The binder in this study covered an exposed strand and the neighbouring loops of a phage adaptor protein from Sphingomonadaceae, whose sequence here may represent a single domain.

Target: MAVSISYVMPGTIGDFTDLQRLVARYMDRDDLAADIANFVAIVEAEANRVLRTVNQERKAIWAISSETFSLPPDFRRLRKIHIEGEPDRPLEEISPVAAPMIYDGAQGTPNAYWIEGRVMTLAPPPAEETTFRVTYYVKIEPLTADSPVNWLMEEHPDIYVWGVLREAAAFIRDPEAYSFAEGRFNGAIVQLQQESRNDRHGGGPLVPVGVQQLGGCIRC

Starting binder: DLAERLFEEFKKEFRDVILSLFDNGSFEVYGTSPDGSRPYILVNPEGKISRLEFKLPPPKPPQ

Folding the sequences together gives this model.
Amino acid sequence: MAVSISYVMPGTIGDFTDLQRLVARYMDRDDLAADIANFVAIVEAEANRVLRTVNQERKAIWAISSETFSLPPDFRRLRKIHIEGEPDRPLEEISPVAAPMIYDGAQGTPNAYWIEGRVMTLAPPPAEETTFRVTYYVKIEPLTADSPVNWLMEEHPDIYVWGVLREAAAFIRDPEAYSFAEGRFNGAIVQLQQESRNDRHGGGPLVPVGVQQLGGCIRC
Amino acid sequence: DLAERLFEEFKKEFRDVILSLFDNGSFEVYGTSPDGSRPYILVNPEGKISRLEFKLPPPKPPQ
Repeated sequence: MAVSISYVMPGTIGDFTDLQRLVARYMDRDDLAADIANFVAIVEAEANRVLRTVNQERKAIWAISSETFSLPPDFRRLRKIHIEGEPDRPLEEISPVAAPMIYDGAQGTPNAYWIEGRVMTLAPPPAEETTFRVTYYVKIEPLTADSPVNWLMEEHPDIYVWGVLREAAAFIRDPEAYSFAEGRFNGAIVQLQQESRNDRHGGGPLVPVGVQQLGGCIRC
Repeated sequence: DLAERLFEEFKKEFRDVILSLFDNGSFEVYGTSPDGSRPYILVNPEGKISRLEFKLPPPKPPQ
């Protein structure tokens, strides 16, 4: 009596509890329920490493006067930071080891930064309150029994479904189930990555042809 | 525009003020008081405060 839930499932799954039921039915086991949270955490760690979606971007305005300040609680990684009105001159990340060799601690207009844990340091330290425009990535809100829905589950339940089934198959050492779920998971990830790239860029411009022609004209 | 007003009001009283804009039209504003506390306001898309906290975070470890 082998019933594969893979014939049935994506699109009927809406929350964490649905994942628990899915795994029990697919694996034909009722002893994996305690492990589902761990499987979800593994899937989310992988998703956080590879996804850079618009849903993970946050825009912010920071009015900073301190040399060192705490990052937002949900901050994961900086995408872009520049002083208000200077979008073409983003601040540059530098090594905290290299900073004393370049900056003497005198206040000025910040042009560089580094991050240590949850804290950002600006260099030079701001001479006055400075307003920044910031875009940064946030972590995907963890899917748990107590928080059973997030944007990723709502928009791409197949990532959770196939990712969790992949991990469950690994846990019980079922290589056929693993291989099938991994293929579906990887396909879902690639599809989402492609959608995110299209949303951000909107396709290719024709500008590269013009740039090549400029490179060949000396008198222009 | 309510976001810009709250941002400017926070800048009058607090240092290191952050305004974050969410995709659904909600936003958060928070800053740092002189005593180290982190006042925080979350505003829903309808313009109503849905969360207000003036709780002190744990003190930052001094170096």

The binder's first strand paired with the target's, making backbone hydrogen bonds from V17, L19 and L21 to target A63, I61 and K59, respectively. A binder helix lay alongside, with F7 against target I61 and A63. Each candidate was built from the incumbent, the best design up to then, and compared with it. All structures and changes in binding described here were computed, and none was measured.

## Candidate 1

Introducing F to M at position 7, I to V at 18 and L to V at 19 greatly impaired predicted binding. The original side chains had covered target I61, W62, A63 and P72. Smaller replacements may have filled that surface poorly, but no reliable complex emerged to show it.

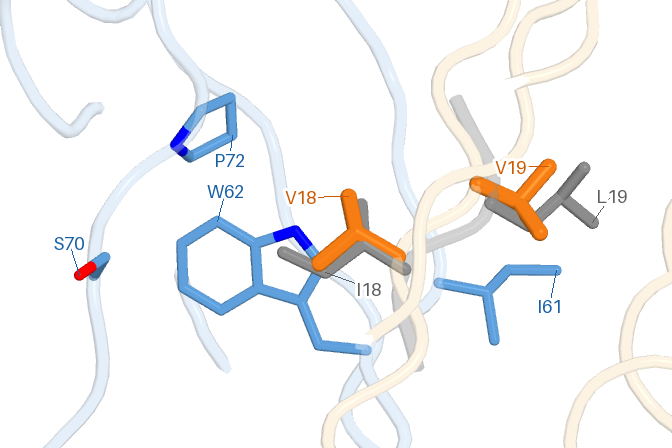
Valines at binder positions 18 and 19 near target I61, W62 and P72, with old side chains gray, new ones orange and target residues blue. The close-ups each come from a single predicted structure, whose polar contacts are dashed; the description keeps to bonds found in a majority of the models.

## Candidate 2

The predicted affinity conferred by S to R at position 20 and L to P at 56 trailed the incumbent's by far. S20 had touched target R58 and hydrogen-bonded to Y136, while L56 had no lasting contact. The variant could not be placed confidently; a long, positive arginine may have suited R58's surroundings badly.

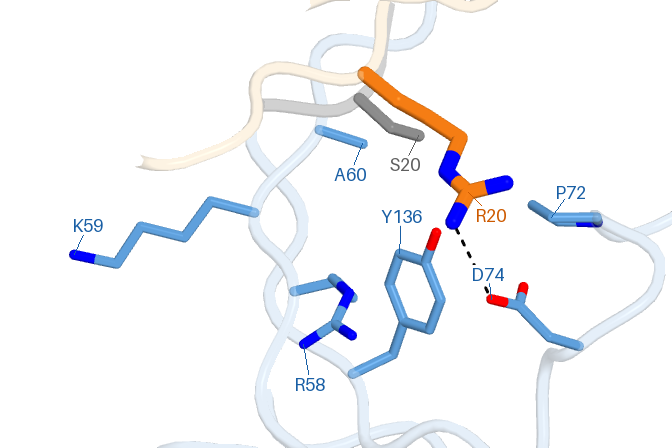
S to R at binder position 20, near target R58 and Y136.

## Candidate 3

With V to W at position 17 and L to Y at 21, predicted binding went down. Both residues had paired with the target strand through their backbones. The resulting pose was uncertain, leaving the responsible mutation unidentified.

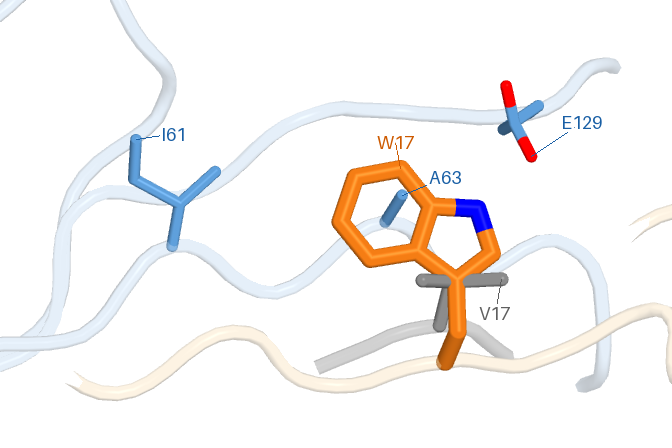
V to W at binder position 17, near target I61, A63 and E129.

## Candidate 4

The variant with S to T at position 20, L to F at 21 and F to I at 22 was predicted to bind more tightly. T20 kept the hydrogen bond to target Y136 and now also packed against it, plausibly through threonine's extra methyl group. F21 kept its backbone pairing and reached target I61, while I22 still touched R58. The binder's R38 also gained a hydrogen bond to the target's S70 backbone. Credit could not be divided, and all three mutations passed into the new incumbent.

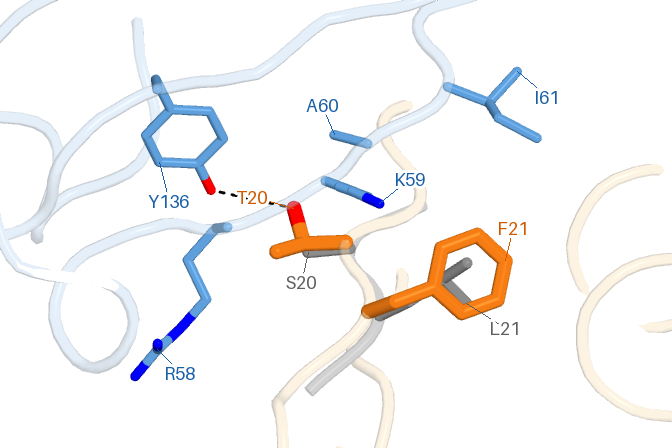
S to T at binder position 20 and L to F at 21, near target R58, I61 and Y136.

## Candidate 5

For V to W at position 17 with R to L at 38, the computed verdict was a much weaker binder. Leucine could not make R38's side-chain hydrogen bond to target S70. However, tryptophan at 17 had again accompanied an unresolved pose, suggesting too much bulk on the pairing strand.

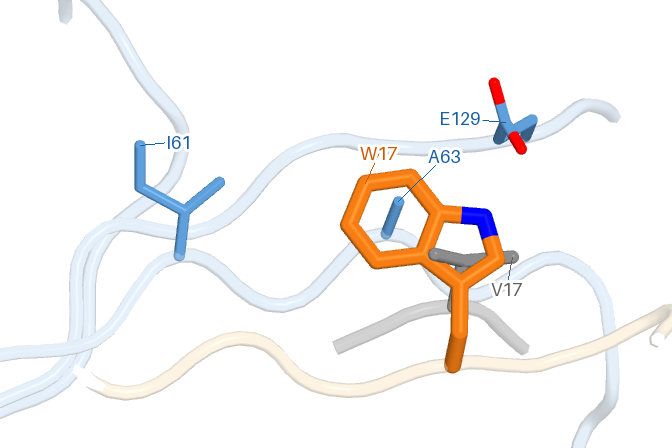
V to W at binder position 17, beside target I61 and A63.

## Candidate 6

Placing R to Y at position 15, L to E at 19 and L to V at 56 in the incumbent shifted predicted binding unfavorably. E19 kept the backbone bond to target I61 but lost the packing, as might be expected of a charged group beside a hydrophobic one. Position 15 still only grazed the target, V56 lost a faint touch on S70, and binder R38 lost its hydrogen bond.

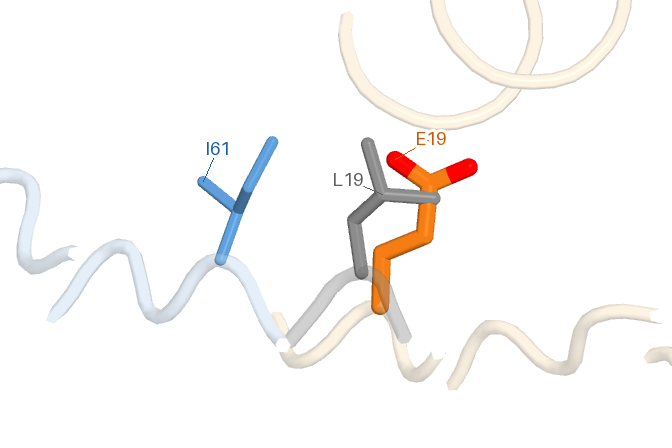
L to E at binder position 19, beside target I61.

## Candidate 7

Introducing F to S at position 7, R to L at 15 and L to R at 56 sharply impaired predicted binding. No dependable pose was found. R15 and L56 had only brushed the target, so removing F7's ring from target I61 and A63 seemed the likeliest cause.

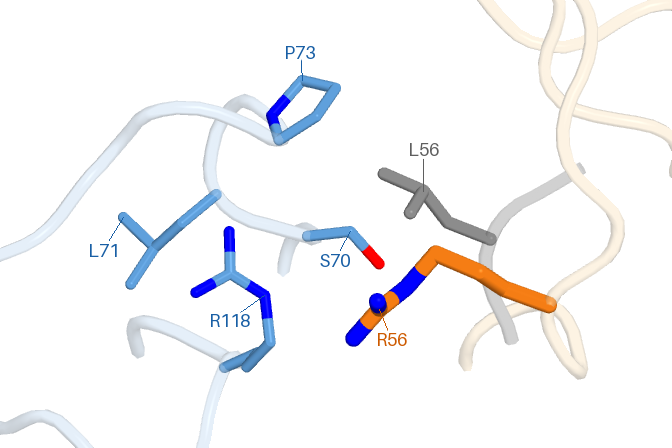
L to R at binder position 56, near target S70, P73 and R118.

## Candidate 8

The modelled affinity with I to Y at position 22 and D to K at 23 fell short of the incumbent's. Y22 still lay against target R58, and K23 turned a glancing contact into a hydrogen bond with N55 and a salt bridge with E155. But the binder shifted, with T20 losing its packing on target Y136 and Y30 its packing on P72. The new polar contacts apparently did not repay those losses.

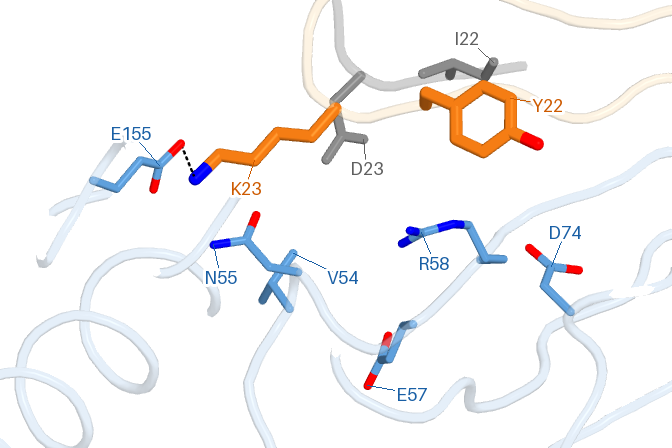
I to Y at binder position 22 and D to K at 23, near target N55, R58 and E155.

## Candidate 9

With D to W at position 23 and Y to I at 30, predicted binding dropped. W23 found target N55 and W151, but I30 gave up tyrosine's packing on P72 and P73, and T20 again stopped packing on Y136. Aromatic rings stack well on proline, which may explain part of the cost.

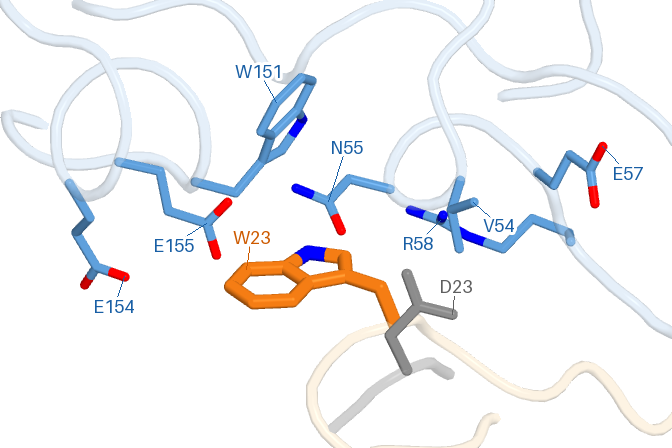
D to W at binder position 23, near target N55 and W151.

## Candidate 10

The variant with F to L at position 54 and L to A at 56 was predicted to bind about as tightly as the incumbent, which was retained. Contacts with target P73 and S70 disappeared, suggesting that these loop side chains had contributed little.

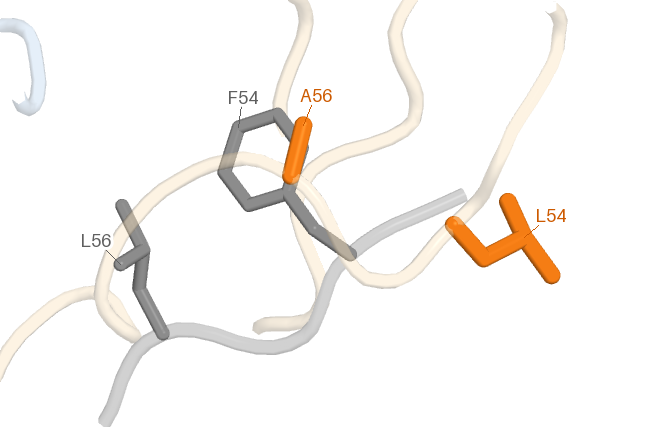
F to L at binder position 54 and L to A at 56, with the old binder laid onto the new pose and no target residue close enough to draw.

## Candidate 11

For F to G at position 7, F to L at 21 and F to L at 54, the prediction was a severely impaired binder. G7 and L21 both lost their packing on target I61, and L54 left P73. Binder I22 and Y30 also lost contacts, although T20 gained target A60 and D23 formed a salt bridge with R58. Since L54 had been tolerated in candidate 10, uncovering I61 was the more plausible problem.

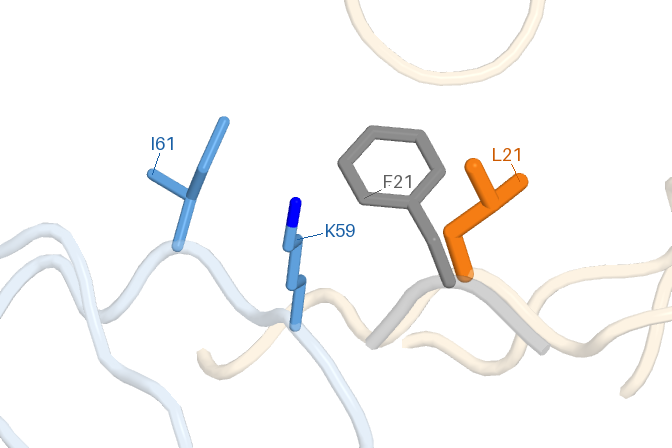
F to L at binder position 21, near target K59 and I61.

## Candidate 12

Together, F to Y at position 7, L to F at 56 and P to L at 62 moved predicted binding downward. Y7 still covered target I61 and A63, and neither loop replacement held a contact. Elsewhere, binder D16 lost its packing on target F69, and T20 its packing on Y136. The contacts did not reveal which mutation caused this.

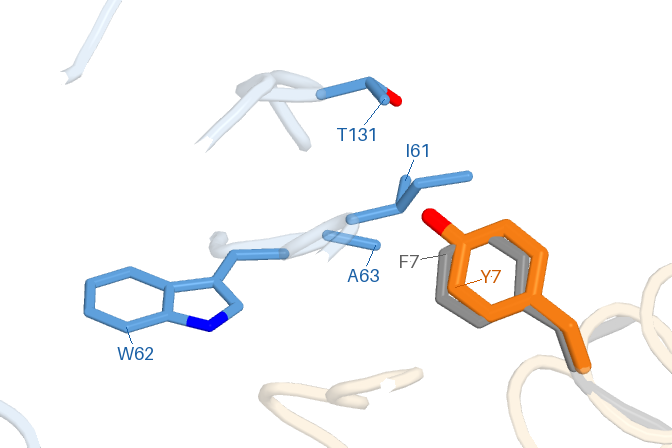
F to Y at binder position 7, near target I61 and A63.

## Candidate 13

Introducing F to W at position 21 and R to K at 51 improved predicted binding, and both were carried forward. W21 preserved the backbone bond to target K59 and spread its larger ring over A60 as well as I61. Binder D23 gained a salt bridge with target R58. Position 51 stayed away from the target, making tryptophan the likelier contributor, though it was not tested alone.

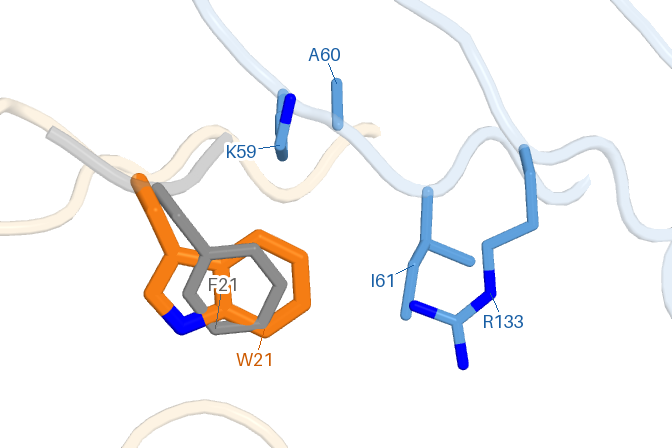
F to W at binder position 21, near target K59, A60 and I61.

## Candidate 14

The predicted affinity with F to M at position 7, D to P at 16 and E to I at 28 lay far below the incumbent's, with no trustworthy pose. Replacing E28 removed a negative charge that had been near target D74. However, D16 had hydrogen-bonded to target S65 and S66 and packed on I64 and F69. Proline lacks a hydrogen-bonding side chain and constrains the backbone, so it may have disrupted this anchor.

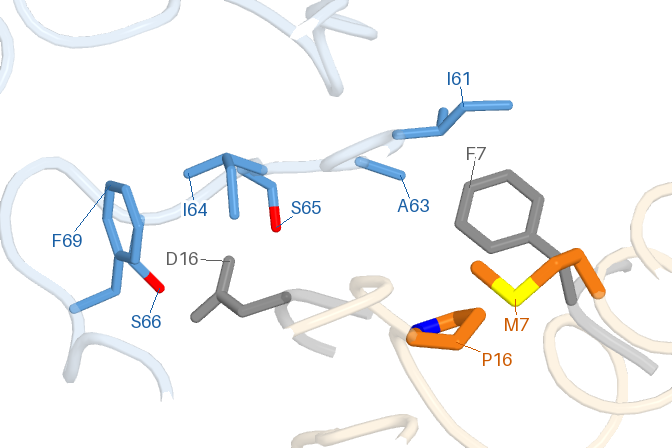
D to P at binder position 16 and F to M at 7, laid onto the earlier pose near target I61, S65 and S66.

## Candidate 15

With K to E at position 11, L to M at 19 and W to Y at 21, predicted binding fell steeply. K11's salt bridge with target E129 became a close pairing of negative charges, a likely penalty. M19 packed on target I61, Y21 exchanged A60 for K59 while keeping I61, and binder R38 lost its hydrogen bond to S70.

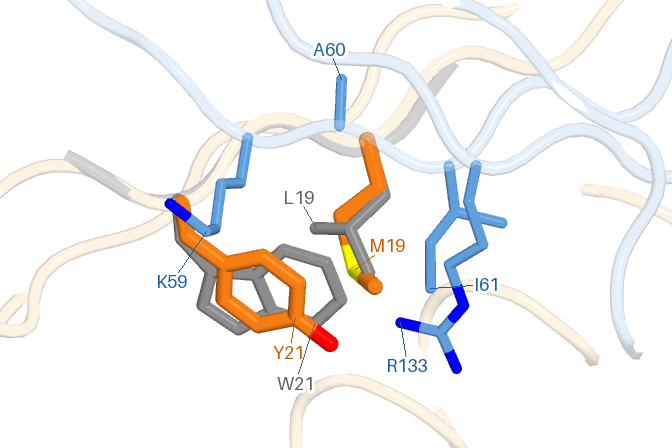
W to Y at binder position 21 and L to M at 19, near target K59, A60 and I61.

## Candidate 16

The variant with K to R at position 11 and T to R at 20 was predicted to bind far less tightly, and its pose was unresolved. R11 retained the charge that had paired with target E129. The more drastic change replaced the compact threonine beside target R58 and Y136, echoing candidate 2.

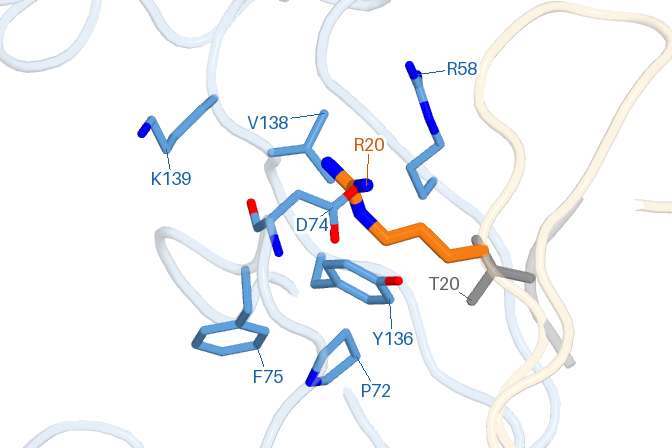
T to R at binder position 20, laid onto the earlier pose near target R58 and Y136.

## Candidate 17

For I to W at position 22 with R to L at 38, the computed verdict was an improved binder, and both were kept. W22 packed on target R58, where a broad ring can favor contact with arginine. L38 gave up the hydrogen bond to the S70 backbone, but binder Y30 formed one instead, while leaving P73. Binder I18 moved from target P72 to F69, D16 added packing on S66, and D23 lost its salt bridge. Leucine at 38 was thus tolerable here, strengthening the suspicion against W17 in candidate 5.

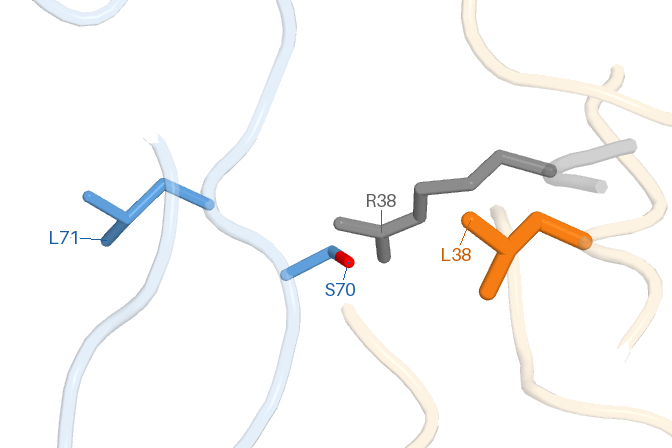
R to L at binder position 38, near target S70 and L71.

## The resulting design

Candidate 17 was the best overall, with a confidently modelled interface and far better predicted binding than the start. It carried T20, W21, W22, L38 and K51.

Final binder: DLAERLFEEFKKEFRDVILTWWDNGSFEVYGTSPDGSLPYILVNPEGKISKLEFKLPPPKPPQ

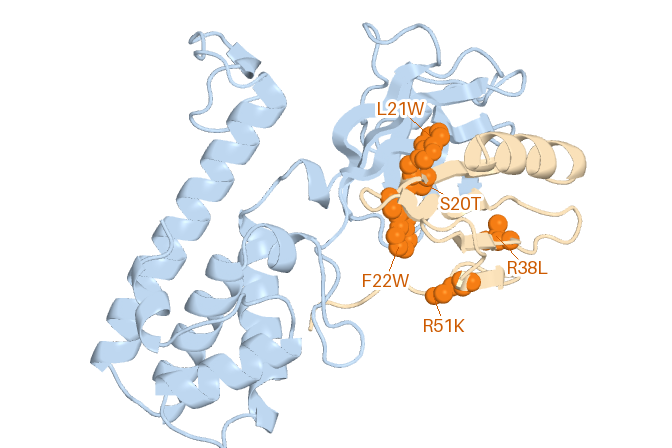
The whole final complex, with the target pale blue, the binder pale orange and side chains that differ from the start as orange spheres.

The predictions favored a binder strand paired with target K59, I61 and A63, with hydrophobic cover from F7, I18, L19 and W21. They favored a small hydroxyl-bearing residue at 20 for target Y136, tryptophan at 22 against R58, and tyrosine at 30 beside P72. Among charged residues, they favored keeping D16 at the target's S65 and S66 loop and K11 opposite E129.

Candidates fared worse when they replaced F7, put tryptophan at 17 or arginine at 20, placed glutamate at 11 or 19, or gained contacts at 23 while loosening others. Because mutations always came in groups, these remained inferences, but the predictions favored extending the packing around the paired strand while preserving its polar anchors.